Designing a minibinder for electron transfer flavoprotein subunit alpha

The target is electron transfer flavoprotein subunit alpha from Clostridioides difficile.

Target sequence: MIVVASRAIKKQEDMEMIYKLADKLNAQVAGTRPVIEAGWIDAKKQIGLSGRTVKPKLIITCGVSGAVQFVAGMQGADYIVAINKDDKAPILDVAHLALIGDIYDIIPKLIEKIENNKDNNQKYMASAAK

Starting binder: DNEPMAAFVYIYMFALEQSKKNPKKVKVILNASLFPKEDKKLLRKSLRKMYKEKKEAGDEIVLYVSEEDVEKIKEDIAKQ

Here is the predicted structure of the unmutated complex.
Amino acid sequence: MIVVASRAIKKQEDMEMIYKLADKLNAQVAGTRPVIEAGWIDAKKQIGLSGRTVKPKLIITCGVSGAVQFVAGMQGADYIVAINKDDKAPILDVAHLALIGDIYDIIPKLIEKIENNKDNNQKYMASAAK
Amino acid sequence: DNEPMAAFVYIYMFALEQSKKNPKKVKVILNASLFPKEDKKLLRKSLRKMYKEKKEAGDEIVLYVSEEDVEKIKEDIAKQ
């Protein structure tokens, strides 16, 4: 599983919610070119034509617009979840599931849901796995 | 190997809850046409299990999916 940080993250300290979400999902963190160029994440973690091509079973893109160069690096994923406030963002054309809303609203609430419902989360995850 | 699908369904259920609570802030789209036939069966099975479990617990469940997907999911659930 991969969680992708994008230019929608406004400050380096706000990357904390990306790392926390990835930790709760046992996922790795990756980034778009702007995040790499800002120095917020290792260049080895860039996805796209200028970075890595990845085929994870699940990828969660956080505020990614879906530029052709980025999509080329990840469109082979089994399941694509896109969180983006723009309901016309190109990433939505390849996403199996789209959450239309602000990452600053959605991501903290997802983390809280996972933390507050450990027993329920384990139950749903186990039931869905079969 | 089923952990990624379980995480996907969990996020989907979370998204539906958020869309119900805050429909102006969160909208949910499921693009069923992008799923392989085999994965559609697994997705349906997972959703049915979670729907039964939430209903038995007295939880209210609201499904917001693409129009293309809603009819198929409703038909598949009704067959059970």

All structures and binding outcomes here are computed predictions, not measurements.

Step 1. Q: F8, in the binder's first helix, lies against target Y79, V81, H96 and L97. What does F8I do? A: The design ranks about the same, and the substitution is dropped. Isoleucine keeps target Y79 and L97 and trades V81 and H96 for L58, so a smaller hydrophobic side chain seems adequate.

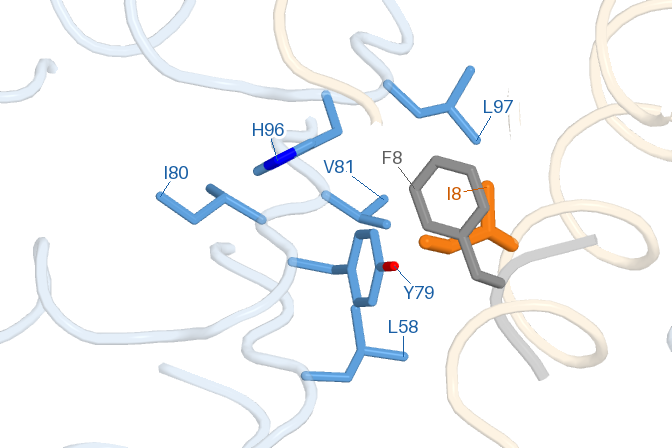
F8I beside target L58, Y79, V81, H96 and L97, with the old side chain gray, the new one orange and target residues blue. Here and below, any dashes link polar atoms that lie close in one sampled model; a bond that most other predictions lack is treated as absent in the text.

Step 2. Q: Binder F14, in the same helix, rests on target K109, L110 and K113. How does F14Y fare? A: It is predicted to bind worse and is discarded. Tyrosine keeps those contacts and adds a hydrogen bond to the backbone of target I106. That bond may not repay the cost of removing the hydroxyl from water.

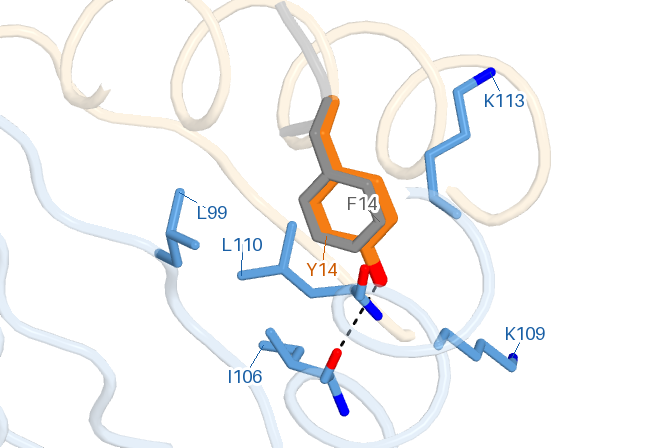
F14Y with target I106, K109, L110 and K113.

Step 3. Q: K49, in the binder's second helix, touches target S127. What follows from K49T? A: The ranking hardly moves, so lysine stays. Threonine makes no lasting target contact, which suggests that touching S127 contributes little.

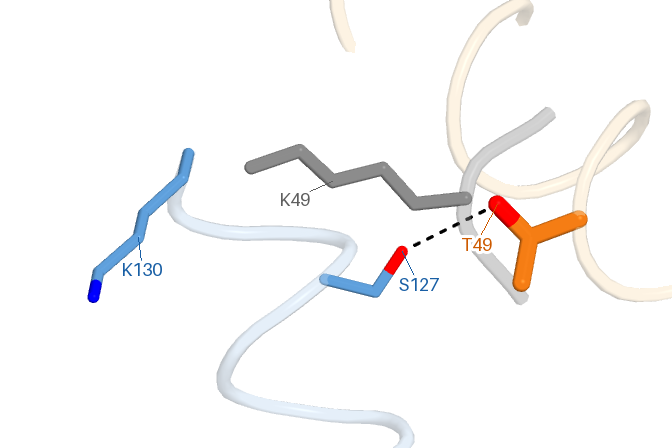
K49T with target S127 and K130.

Step 4. Q: Binder loop residue D59 has no persistent target contact. What is the effect of D59A? A: Predicted binding is essentially unchanged, and aspartate remains. Alanine is also out of reach, so the charge probably matters little in this pose.

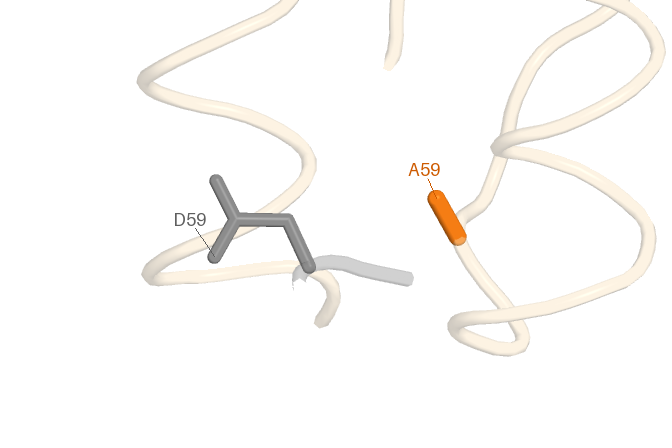
D59A, with the old binder overlaid on the new pose and no target residue near enough to draw.

Step 5. Q: In the binder's loops, D1 forms a salt bridge with target K57, while K25 grazes target I100, G101 and D105. What happens with D1I and K25Y? A: The pair ranks worse and is set aside. I1 now meets target L25 and N121, and Y25 only brushes I100 and G101. Losing the salt bridge may hurt, but the substitutions cannot be judged separately.

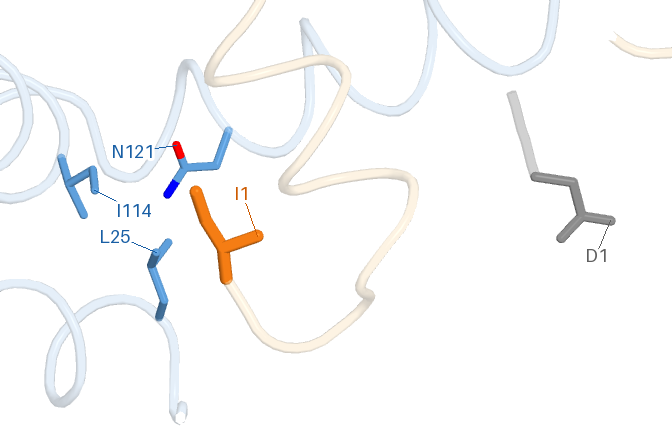
D1I with target L25, I114 and N121, the old binder overlaid on the new pose.

Step 6. Q: Binder strand residue I29 pairs its backbone with target A98 and leans on I100, while binder K45, in the second helix, skims target K130. How do I29R and K45R perform? A: Together they are predicted to bind better, giving the best design so far. R29 keeps the backbone pairing and lies against A98, R45 has no stable contact, and the binder shifts. Its I11 gains target L110 and its L63 gains target I114. This repositioning may explain the gain, though neither substitution can be credited alone.

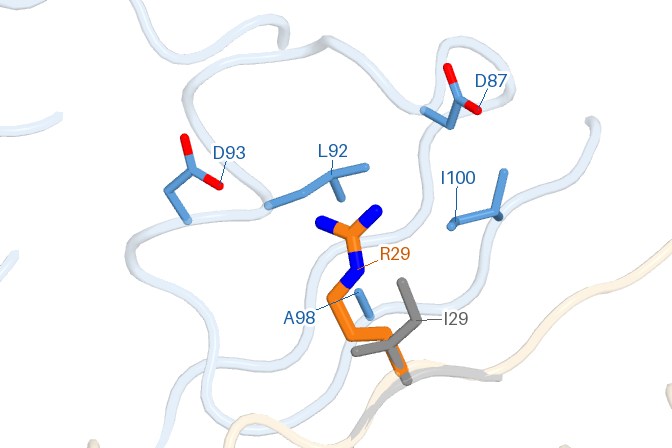
I29R with target D87, L92, D93, A98 and I100.

Step 7. Q: Binder F14 now touches target I106, K109, L110 and K113, and binder strand residue K27 lies on target I100, pairing with its backbone. What comes of F14W and K27R? A: They are predicted to destabilize the complex, and neither is kept. Both retain their contacts, and R27 adds a salt bridge to target D87. However, the pose moves and binder E17 loses its salt bridge to target K113. Tryptophan's bulk could be responsible, but it is not tested alone.

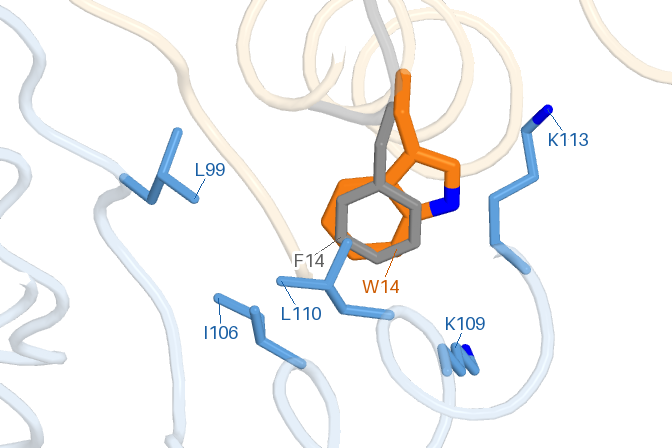
F14W with target I106, K109, L110 and K113.

Step 8. Q: K54, in the binder's second helix, has no lasting target contact at this stage. What does K54M do? A: The design ranks far better and becomes the best design so far. Methionine settles against target Y124, the pose shifts, and binder N2 regains contact with target A129. A flexible, uncharged side chain probably covers the tyrosine ring better than lysine can.

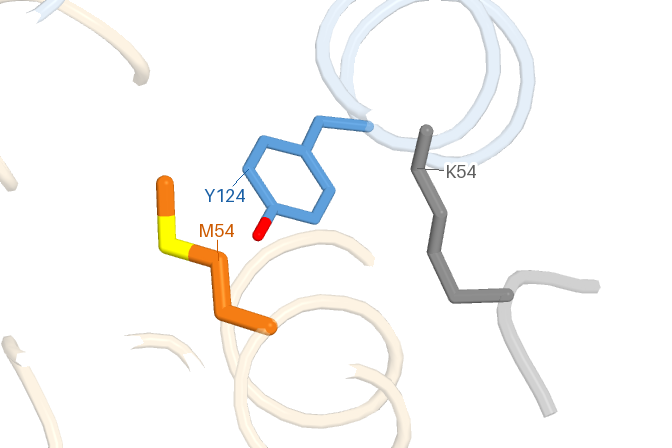
K54M with target Y124, the old binder overlaid on the new pose.

Step 9. Q: Binder P4, in the first helix, contacts target K57 and Y79, and binder E53, in the second, contacts target K123, Y124 and S127. How do P4G and E53M compare? A: The ranking is similar, so both are dropped. Glycine scarcely reaches the target and methionine loses S127, but binder E3 gains a salt bridge to target K57. The losses may be minor or offset.

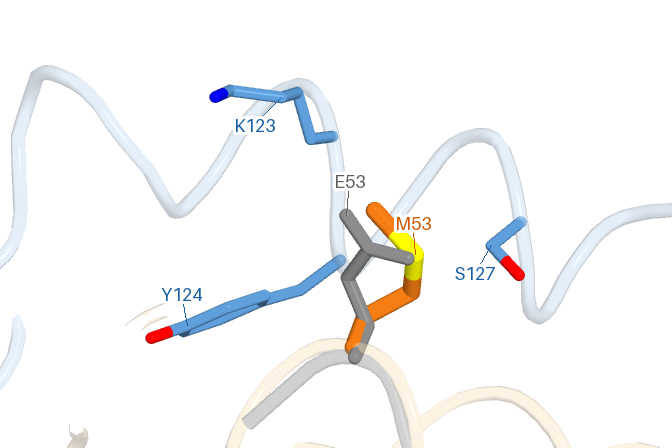
E53M with target K123, Y124 and S127.

Step 10. Q: I61, in the binder's third helix, only grazes target K113. What about I61A? A: Predicted binding stays about level, and isoleucine is retained. Alanine grazes K113 too, suggesting that this position is peripheral.

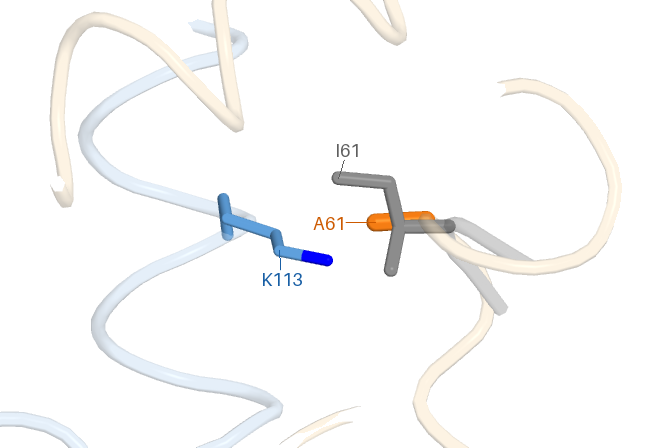
I61A with target K113.

Step 11. Q: Binder loop residue L34 covers target V94, A95 and H96, and binder D39, in the second helix, hydrogen-bonds to target Y79. What results from L34K and D39T? A: The pair is predicted to bind far worse and is discarded. T39 preserves the hydrogen bond, whereas K34 only brushes H96. Lost hydrophobic cover is the likelier cause, although neither substitution is isolated.

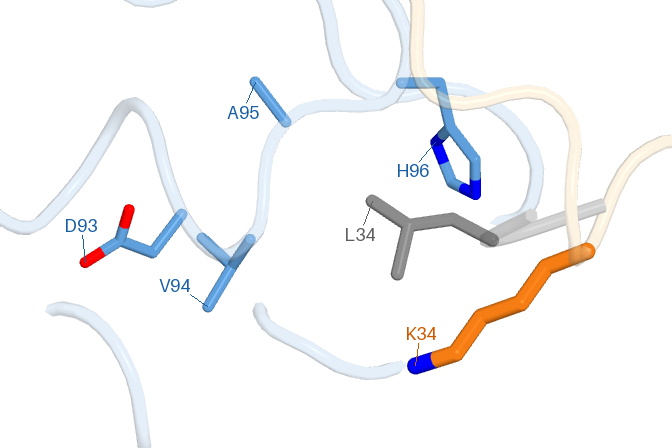
L34K with target D93, V94, A95 and H96.

Step 12. Q: Binder F35, in the same loop, sits against target Y79 and H96. How does F35Y rank? A: It ranks far worse, so phenylalanine stays. Tyrosine keeps both contacts and hydrogen-bonds to the H96 backbone, but binder P4, Y10 and V28 lose contact with target Y79, Y124 and L99, respectively. Accommodating the hydroxyl may disturb the wider fit.

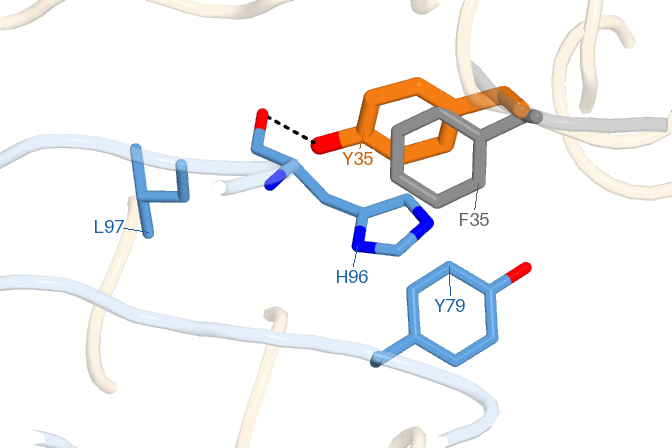
F35Y with target Y79, H96 and L97.

Step 13. Q: Binder F14 spans target I106, K109, L110 and K113, and binder M54 rests on target Y124. What do F14V and M54L do? A: The design is predicted to bind worse and is not carried forward. Valine reaches only L110 and K113, and leucine loses its hold on Y124. Either loss could matter, and hydrophobicity without sufficient reach seems inadequate.

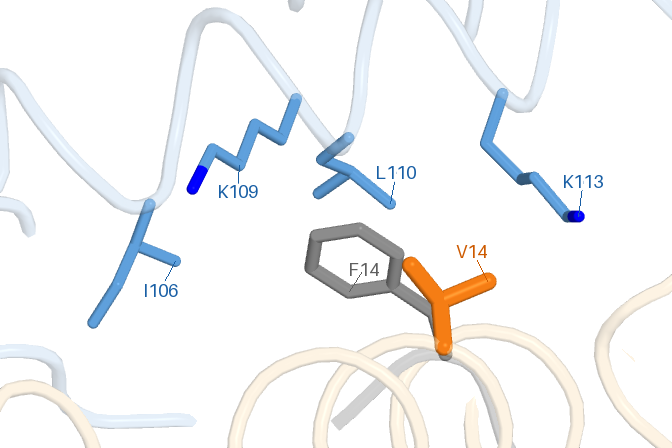
F14V with target I106, K109, L110 and K113.

Step 14. Q: Binder Q18, in the first helix, lies against target K109, which binder loop residue N22 just brushes. What follows from Q18N and N22L? A: The pair ranks far worse and is dropped. The shorter N18 hardly reaches K109, L22 takes up that contact, and binder F14 loses target I106. These modest changes do not readily explain so large a fall.

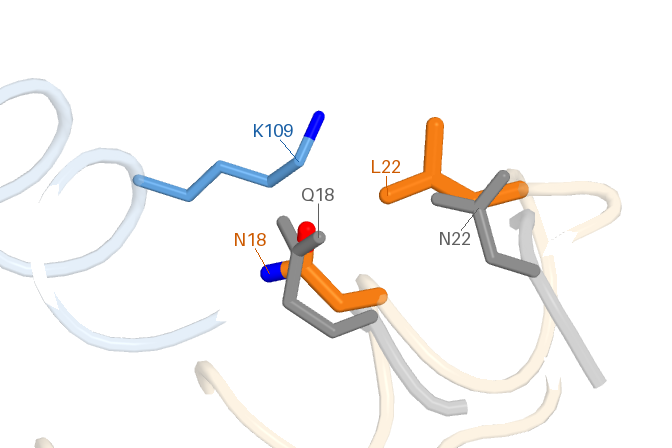
Q18N and N22L with target K109.

Step 15. Q: Binder K49 now touches target S127, bonds to it through its own backbone, and hydrogen-bonds to the backbone of target K130. How does K49L fare? A: The ranking is much the same, and lysine remains. Leucine keeps both S127 interactions but loses K130. As with threonine earlier, the position appears tolerant.

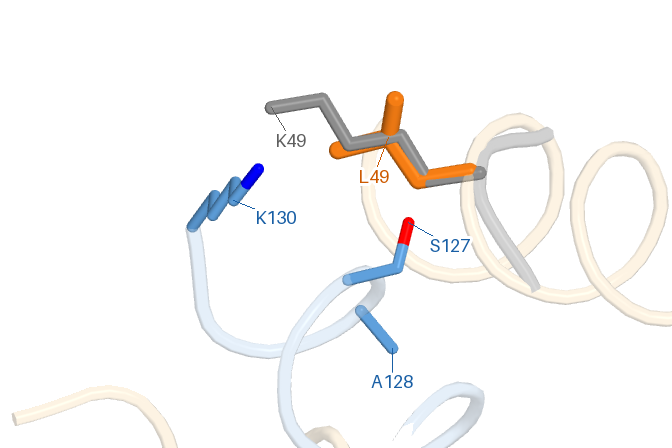
K49L with target S127, A128 and K130.

Step 16. Q: A7, in the binder's first helix, lightly touches target M1, L58 and M125. What is the effect of A7V? A: Predicted binding changes little, so alanine stays. Valine sits more firmly against those residues, but binder N2 and A6 lose target A129, perhaps cancelling the benefit.

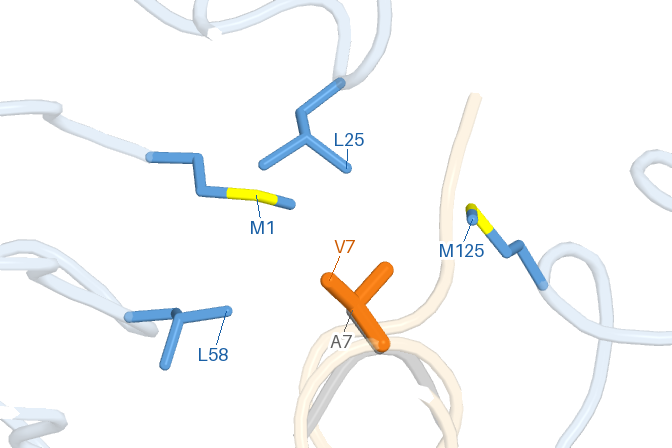
A7V with target M1, L25, L58 and M125.

Step 17. Q: Binder I11, in the first helix, contacts target I60, and binder F35 contacts target Y79 and H96. What happens with I11M and F35N? A: The pair is predicted to bind far worse and is set aside. M11 meets target L110 instead of I60, and N35 scarcely touches either former partner. Losing the aromatic ring is a plausible cause, though I11M may contribute.

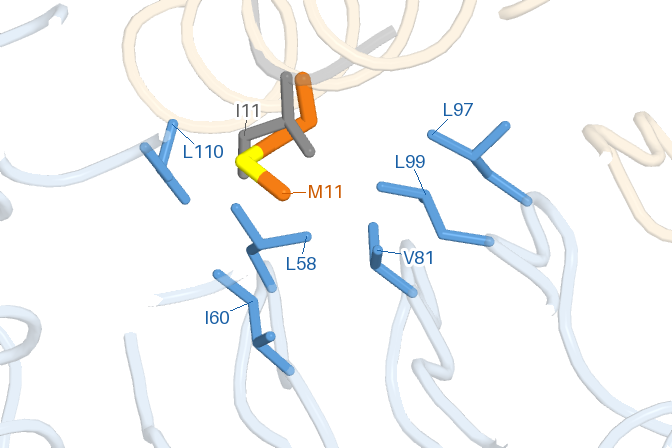
I11M with target L58, I60, V81, L97, L99 and L110.

The best design overall comes from step 8. It carries I29R, K45R and K54M and ranks far better than the start, with a confidently predicted interface.

Final binder: DNEPMAAFVYIYMFALEQSKKNPKKVKVRLNASLFPKEDKKLLRRSLRKMYKEMKEAGDEIVLYVSEEDVEKIKEDIAKQ

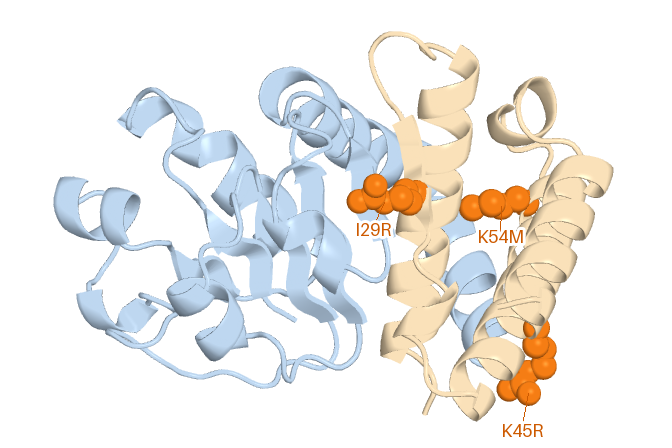
The whole final complex, with the target pale blue, the binder pale orange and side chains that differ from the start as orange spheres.

The predictions favor a binder that lays hydrophobic helix residues across the target's strands, with F8, I11, Y12 and A15 covering target I60, V81, L97 and L99. Alongside them, binder K27, R29 and N31 pair their backbones with target I100, A98 and H96. Binder L34 and F35 cover target V94 to H96 and Y79, and the modelled preference there is for leucine and a plain phenyl ring.

Against the target's helices, the predictions favor phenylalanine at binder position 14, flanked by E17 and Q18 reaching target K113 and K109. The clearest single gain comes from methionine at binder position 54, beside target Y124. Binder positions 7, 8, 49 and 61 tolerate the substitutions tried.

The predictions argue against tyrosine at binder positions 14 and 35, even though it adds a hydrogen bond at each. Less certainly, because the evidence comes from paired substitutions, they disfavor resizing F14, placing charged or small polar side chains at 34 and 35, shortening Q18 or M54, and removing the charge of D1.